Client: My target is a cold-shock protein from an unclassified Candidatus Rokubacteria bacterium: MDGQIKFYDESTAWGIILGDDGGLYVVRGTLRSGPPLQVGDRVVFEPRAAPGGPRAAGVQRVASAEVPPKTKE

My starting nanobody is: QVQLQESGGGLVQAGGSLRLSCAASGSLSSDSMMGWYRQAPGKQRELVAAILSSGSTYYANSVKGRFTISRDNAANTVYLQMNSLKPEDTAVYYCNVIIYISEDDDEAYWGQGTQVTVSS

Modelled complex:
């Protein structure tokens, strides 16, 4: 599933992804390489149900600089 | 083992305010997240607000500017101040605690839920 980082706290490695389905998914951890996840990053992930609520597994940043995101102010 | 006890729910008119509390019994690690979810009838449980061990806070867009999460570490208690309440905020509100074990593994604890009803 594709989505966008809506929140990421580097000190706890905790973040929120808005999936393209409109759902919110928790991400835990850091990427293996490159800069930390940032708000606005496009990502691909596997949605999972978890005891703490919906989770994003296998999160990877998508190089989408050539595809402008549709932002809602 | 962590046990959570929620309080502060109830019936309130639109535009009103409520303050939810959730007291944790037991030991919380320094690497814990506390949060509030809600579930309306026939809908999925949704994340409303979270407060991280860093003190950073997250709010769902539907509640930004109206709800405030805070944490009293001495009391092991998390609060949700809910202002300018709307009928759409009507739901059972669940406190949770997530203890980070590893990148792939968490322990999660949930409260019993407290009903918030906002009449128009």
């Amino acid at each position: 599933m594709d989505g966008q980082i809506k929140f990421y706290d580097e000190s706890t490695a905790w973040g929120i992804i808005l999936g393209d389905d409109g759902g919110l998914y928790v991400v835990r951890g850091t990427l293996r390489s490159g800069p930390p996840l940032q708000v606005g990053d496009r990502v691909v992930f596997e949605p999972r149900a978890a005891p703490g609520g919906p989770r994003a597994a296998g999160v990877q940043r998508v190089a989408s600089a050539e595809v402008p995101p549709k932002t809602k102010e | 083992q962590v046990q959570l006890q929620e309080s502060g729910g109830g019936l309130v008119q639109a535009g009103g305010s409520l303050r939810l509390s959730c007291a944790a019994s037991g030991s919380l690690s320094s690497d814990s997240m506390m949060g509030w979810y809600r579930q309306a009838p026939g809908k999925q449980r949704e994340l409303v607000a979270a407060i991280l061990s860093s003190g950073s806070t997250y709010y769902a867009n539907s509640v930004k500017g109206r709800f405030t999460i805070s944490r009293d570490n001495a009391a092991n208690t998390v609060y949700l101040q809910m202002n300018s309440l709307k009928p759409e905020d009507t739901a059972v509100y669940y406190c949770n605690v997530i203890i980070y074990i590893s990148e792939d593994d968490d322990e999660a604890y949930w409260g019993q839920g407290t009903q918030v009803t906002v009449s128009s």

How does it sit?

Consultant: The structures and binding effects here all come from computation, not from measurement. I number each chain sequentially, without an antibody scheme.

The nanobody covers the target's strands and neighbouring loops. Its Met33, Leu47, Ala50, Leu52 and Tyr58 lie over a hydrophobic patch formed by target Phe7, Trp14 and Ile16. In CDR2, Ser54 and Ser56 hydrogen-bond to target Asp9. CDR3 reaches target Arg28 and Arg55, while framework Tyr37 and Trp110 hydrogen-bond to the backbone of the target's Pro51–Gly52 loop. Each variant is compared with the parent, meaning the best design so far.

Client: Take p.Ser54Asp+p.Tyr100Asp. Ser54 hydrogen-bonds to target Asp9, and CDR3's Tyr100 rests against target Arg28. Is this variant predicted to bind worse than the parent?

Consultant: Yes, worse. It has no reliable modelled placement, so its contacts are unknown. Asp54 might repel target Asp9, but losing the tyrosine ring could also matter.

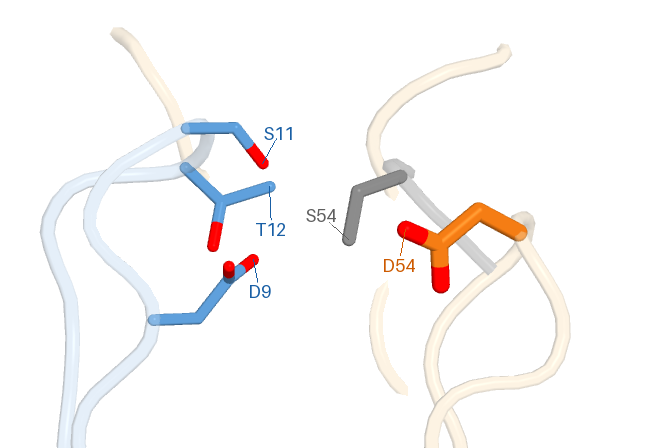
Close-up of p.Ser54Asp near target Asp9, Ser11 and Thr12, with the old side chain gray, the new one orange and target residues blue. Each close-up shows one of several predicted models, with close polar atoms joined by dashes; the text follows the consensus of the predictions, so the two can differ.

Client: Ser53 in CDR2 only grazes target Thr12. Is the predicted effect of p.Ser53Asn on affinity positive, negative or null?

Consultant: About null. Asn53 stays just as peripheral, which probably explains it, although binder Met33 loses contact with target Trp14. The parent stays.

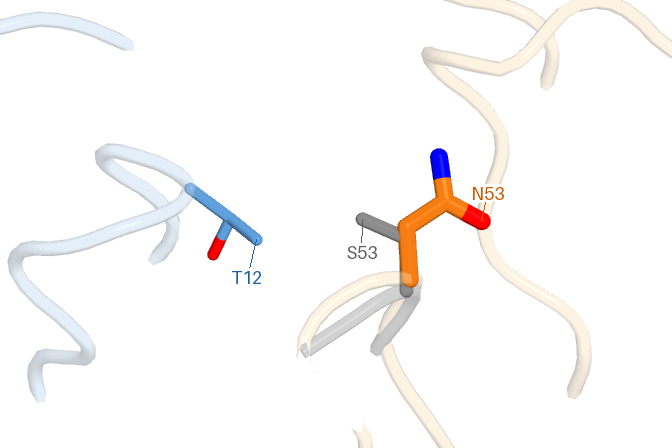
Close-up of p.Ser53Asn beside target Thr12.

Client: Ser56 hydrogen-bonds to target Asp9, and CDR3's Asp106 forms a salt bridge with target Arg55. Is binding preserved with p.Ser56Asp+p.Asp106Tyr?

Consultant: No, predicted binding is greatly reduced, and the docking becomes uncertain. The variant puts an acid beside an acid and removes an ion pair; either could be costly.

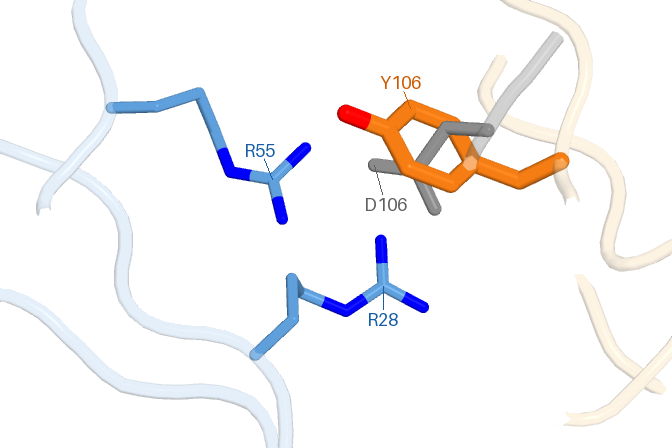
Close-up of p.Asp106Tyr near target Arg28 and Arg55, with the variant laid onto the earlier design's pose.

Client: Would p.Tyr100Trp+p.Asp106Met disrupt binding? It replaces the residues facing target Arg28 and Arg55, respectively.

Consultant: Yes, predicted binding is disrupted, with no dependable arrangement to inspect. Methionine cannot form the salt bridge, and tryptophan may fit poorly, but their effects can't be separated.

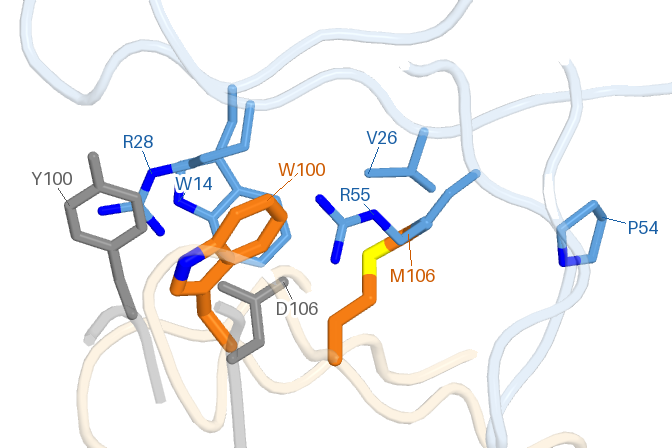
Close-up of p.Tyr100Trp+p.Asp106Met with target Trp14, Val26, Arg28, Pro54 and Arg55.

Client: Met33 in CDR1 lies against target Trp14, and Ser56 bonds to target Asp9. If the binder carried p.Met33Leu+p.Ser56His, would binding get stronger?

Consultant: No, it is predicted to weaken instead. The complex is too uncertain to show why. Branched leucine may follow the tryptophan's surface less well than flexible methionine, or histidine may suit its site poorly.

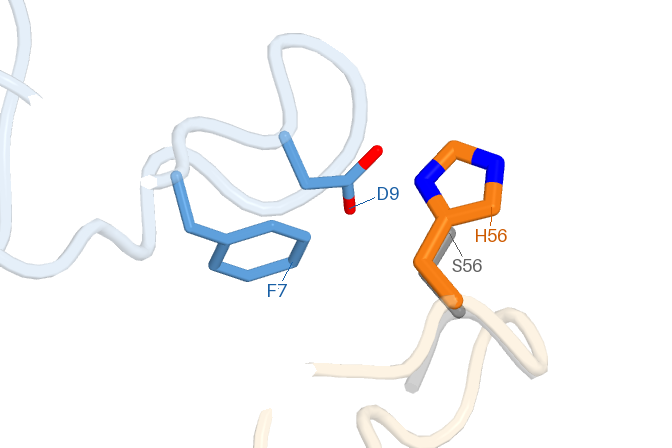
Close-up of p.Ser56His near target Phe7 and Asp9.

Client: Again Ser56 faces target Asp9, while CDR3's Ile98 touches target Gly52. Is binding better after p.Ser56Arg+p.Ile98Ala, or not?

Consultant: Not better; essentially unchanged in the prediction. Arg56 forms a salt bridge with target Asp9, contacts Phe7 and hydrogen-bonds to the Tyr8 backbone. Ala98 keeps no consistent contact. A gain may offset a loss, or both may matter little. The starting design remains the parent.

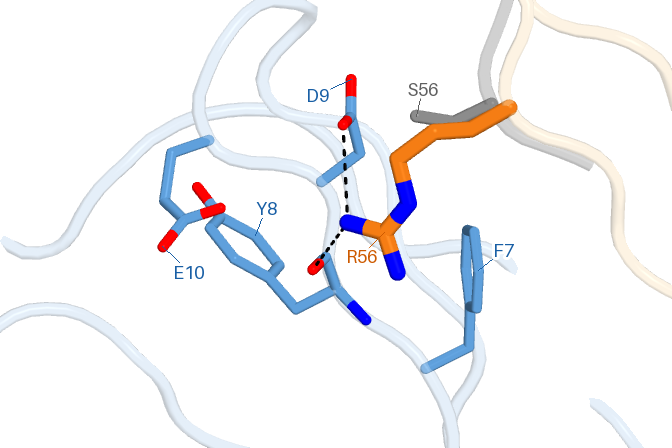
Close-up of p.Ser56Arg with target Phe7, Tyr8, Asp9 and Glu10.

Client: Leu52 in CDR2 nestles among target Phe7, Asp9, Thr12 and Trp14. Is the p.Leu52Thr variant worse at binding than the parent?

Consultant: No, it's predicted to be better, and becomes the parent. Thr52 keeps those neighbours and adds a hydrogen bond to target Asp9. Binder Ser54 also gains a bond to target Ser11, and Met33 reaches target Val26. Threonine probably suits this mixed site by offering a methyl to the rings and a hydroxyl to the acid.

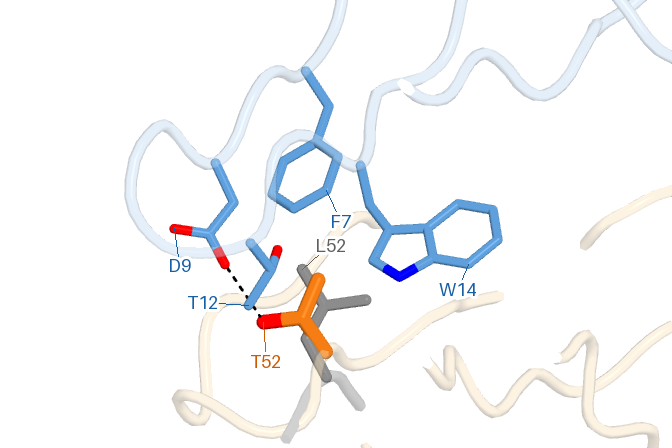
Close-up of p.Leu52Thr among target Phe7, Asp9, Thr12 and Trp14.

Client: Ser32 and Thr57 merely brush target Trp14 and Phe7, respectively. Is the effect of p.Ser32Glu+p.Thr57Phe positive, negative or null?

Consultant: Null, as modelled. Both new side chains remain marginal, which may explain the tolerance. The backbone of binder Asp31 gains a hydrogen bond to target Trp14 without evident benefit, so the parent stands.

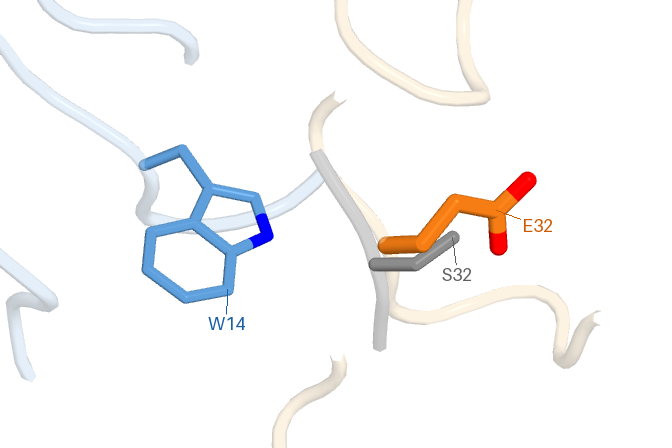
Close-up of p.Ser32Glu beside target Trp14.

Client: Ser56 now touches target Phe7 and bonds to Asp9, while Tyr100 meets target Trp14 and Arg28. Does p.Ser56Tyr+p.Tyr100Lys preserve binding?

Consultant: No, computed binding falls sharply, and no trustworthy placement emerges. Lys100 could repel target Arg28, and Tyr56 could fit awkwardly; neither can be blamed individually.

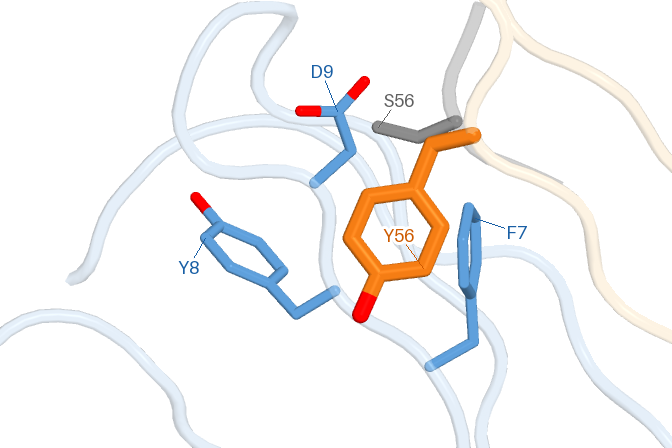
Close-up of p.Ser56Tyr near target Phe7, Tyr8 and Asp9.

Client: In CDR1, Asp31 forms a salt bridge with target Arg28, and Ser32 skims target Trp14. Would p.Asp31Asn+p.Ser32Trp disrupt binding?

Consultant: No, it enhances predicted binding, and this variant is the new parent. Asn31 gives up the salt bridge but settles against target Thr12, hydrogen-bonding to its backbone and to Trp14. Trp32 remains peripheral. Binder Ser56 loses its bond to target Asp9, and Tyr100 leaves target Trp14. An amide both donates and accepts hydrogen bonds, which plausibly helps, though the two mutations share the credit.

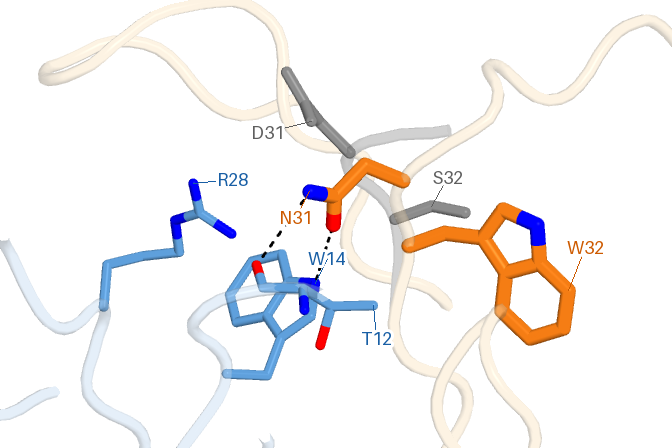
Close-up of p.Asp31Asn+p.Ser32Trp with target Thr12, Trp14 and Arg28.

Client: With Asn31 bonded to target Thr12 and Trp14, would p.Asn31Phe make binding stronger?

Consultant: No, it is expected to weaken greatly. Phe31 still touches target Thr12 but makes neither hydrogen bond, suggesting that nonpolar contact cannot replace them.

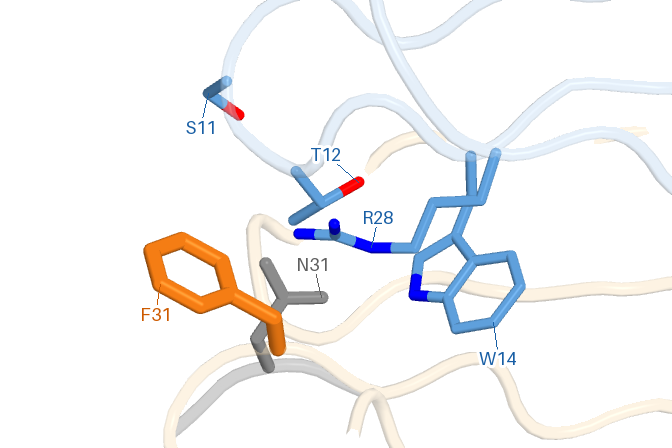
Close-up of p.Asn31Phe near target Ser11, Thr12, Trp14 and Arg28.

Client: CDR2's Tyr58 covers target Phe7, Ile16 and Leu24, and Asp106 pairs with target Arg55. Is binding better after p.Tyr58Met+p.Asp106Tyr, or not?

Consultant: Not. It's predicted to be worse. Met58 keeps target Phe7 and Ile16 but trades Leu24 for Lys6. Tyr106 leans on target Arg55 and hydrogen-bonds to it, without charge pairing. New bonds from binder Trp32, Ser56 and Asn61 to target Trp14, Asp9 and Lys6, respectively, apparently don't repay the loss of the ring, the charge or both.

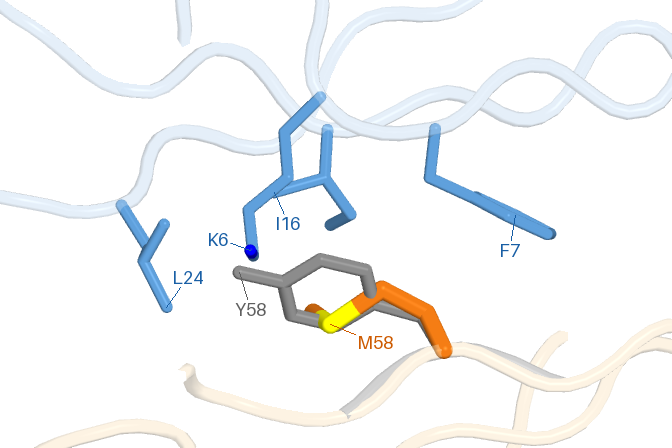
Close-up of p.Tyr58Met with target Lys6, Phe7, Ile16 and Leu24.

Client: What about p.Asn31Tyr, replacing the amide that bonds to target Thr12 and Trp14? Is it worse than the parent?

Consultant: Yes, far worse in the prediction. Tyr31 retains only contact with target Thr12. Its hydroxyl probably sits too far out to restore the hydrogen bonds.

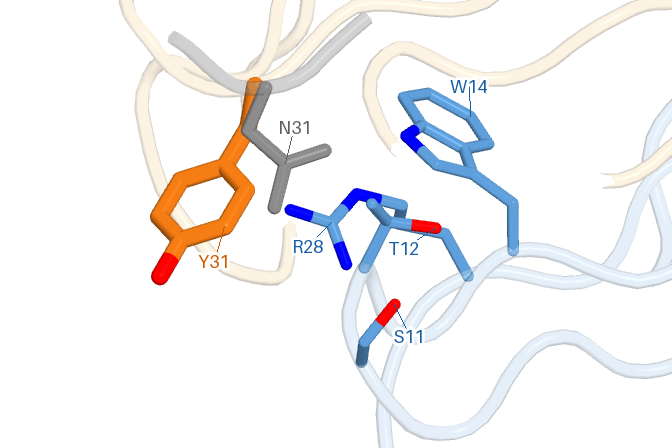
Close-up of p.Asn31Tyr near target Ser11, Thr12, Trp14 and Arg28.

Client: Met33 spans target Trp14 and Val26, while Ser53 hardly reaches target Thr12. Is the effect of p.Met33Ser+p.Ser53Lys positive, negative or null?

Consultant: Strongly negative, as computed, and the binder's position is unresolved. Serine would leave hydrophobic surface uncovered, a likely cost. Position 53 tolerates asparagine, but that doesn't clear lysine.

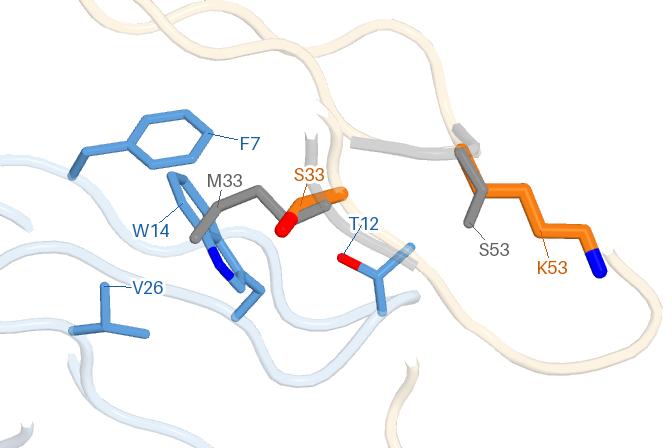
Close-up of p.Met33Ser+p.Ser53Lys with target Phe7, Thr12, Trp14 and Val26.

Client: Asn31 bonds to target Thr12 and Trp14, and Ser56 sits against target Phe7 and Asp9. Is binding preserved with p.Asn31Gln+p.Ser56Val?

Consultant: No, predicted binding is much reduced. Gln31 hydrogen-bonds to target Arg28 instead, while Val56 keeps serine's neighbours. The longer amide may overshoot its site, although valine could contribute too.

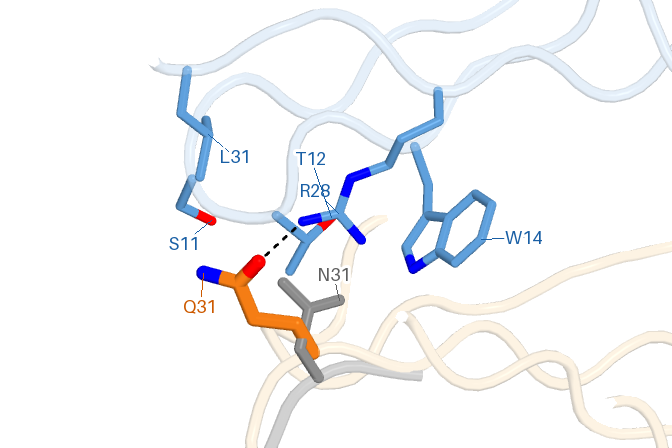
Close-up of p.Asn31Gln with target Ser11, Thr12, Trp14, Arg28 and Leu31.

Client: Would p.Tyr58Trp+p.Asp106Glu disrupt binding? Tyr58 lies over target Phe7, Ile16 and Leu24, and Asp106 pairs with target Arg55.

Consultant: No, predicted binding improves, making this the parent. Trp58 covers the same residues, and Glu106 keeps the salt bridge. Binder Met33 gains target Ile16 and the Trp32 backbone bonds to target Trp14, while binder Leu47 loses target Leu24. A broader ring or a longer acid may fit better; this variant can't distinguish them.

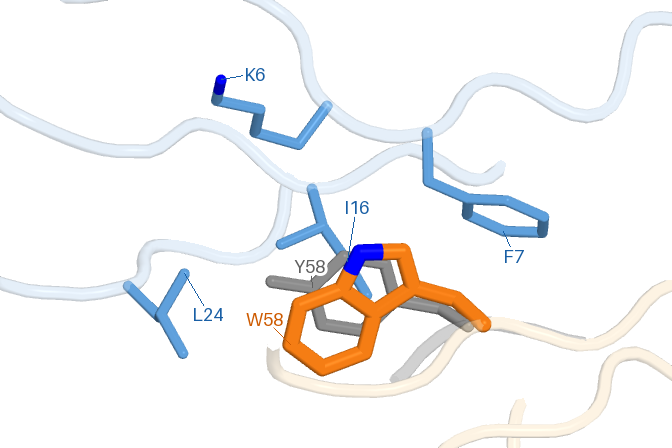
Close-up of p.Tyr58Trp with target Lys6, Phe7, Ile16 and Leu24.

Client: If the binder carried p.Asn31His, changing that partner of target Thr12 and Trp14, would binding get stronger?

Consultant: No, the model has it weakening. His31 touches target Thr12 but loses both hydrogen bonds. Binder Trp32 and Thr52 also lose their interactions with target Trp14, and Met33 leaves target Ile16. Polarity alone seems insufficient without asparagine's geometry.

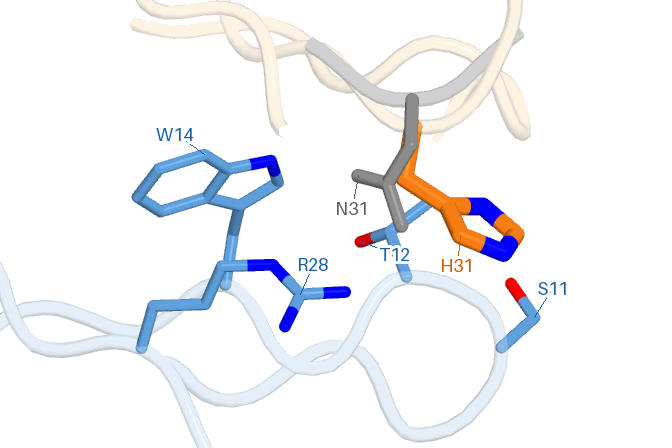
Close-up of p.Asn31His near target Ser11, Thr12, Trp14 and Arg28.

Client: Ser56 rests against target Phe7 and Asp9. Is binding better after p.Ser56Leu, or not?

Consultant: Not better; the prediction is about unchanged. Leu56 touches the same residues, though binder Met33 loses target Val26. Serine makes no hydrogen bond here in this parent, so there may be little to lose. The parent is kept.

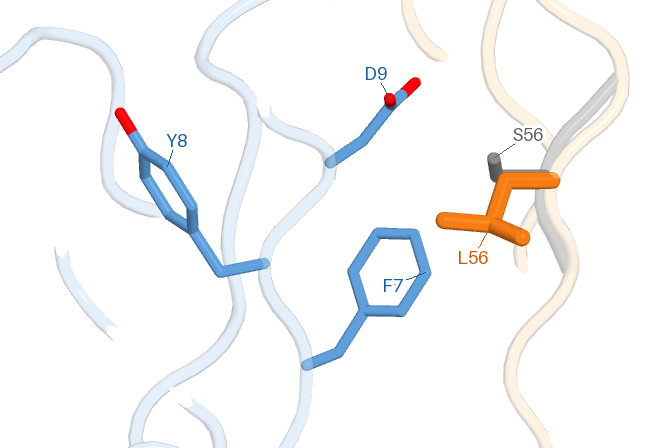
Close-up of p.Ser56Leu near target Phe7, Tyr8 and Asp9.

Client: Which design is best overall?

Consultant: The one carrying p.Asp31Asn+p.Ser32Trp+p.Leu52Thr+p.Tyr58Trp+p.Asp106Glu. It is predicted to bind far better than the start, with a confidently modelled interface.

Its sequence is: QVQLQESGGGLVQAGGSLRLSCAASGSLSSNWMMGWYRQAPGKQRELVAAITSSGSTWYANSVKGRFTISRDNAANTVYLQMNSLKPEDTAVYYCNVIIYISEDDEEAYWGQGTQVTVSS

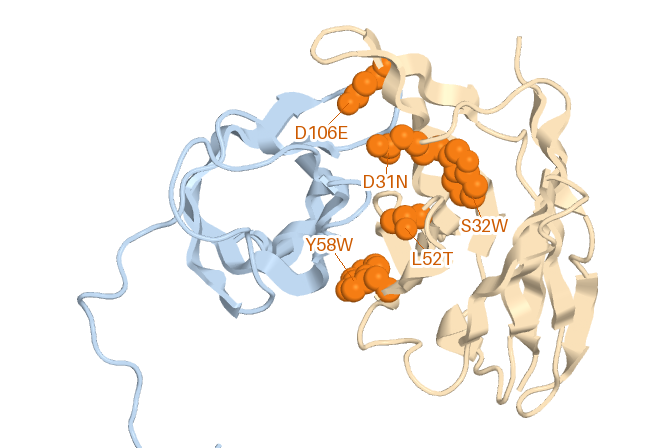
The whole final complex, with the target pale blue, the binder pale orange and side chains that differ from the start as orange spheres.

Client: What does this target want from a binder?

Consultant: The predictions favor hydrophobic cover edged with well-placed polar groups. The clearest preferences are binder Asn31, bonded to target Thr12 and Trp14, and Thr52, which joins binder Ser54 in bonding to target Asp9.

On evidence from paired mutations, they also favor flexible, nonpolar Met33 across target Trp14, Ile16 and Val26, a large aromatic at binder position 58 over target Phe7, Ile16 and Leu24, Tyr100 against target Arg28, and an acid at position 106 facing target Arg55. Binder Asn96, Ile98, Ala108 and Trp110 hold the target's Pro51–Gly52 loop, though their importance is largely untested.

Binder positions 32, 53, 56 and 57 accept some substitutions, but extra contacts alone don't ensure a predicted gain. The predictions argue against rings at binder position 31 and, more tentatively, against lengthening its amide, shrinking Met33, placing acids beside target Asp9 or removing the charge opposite target Arg55.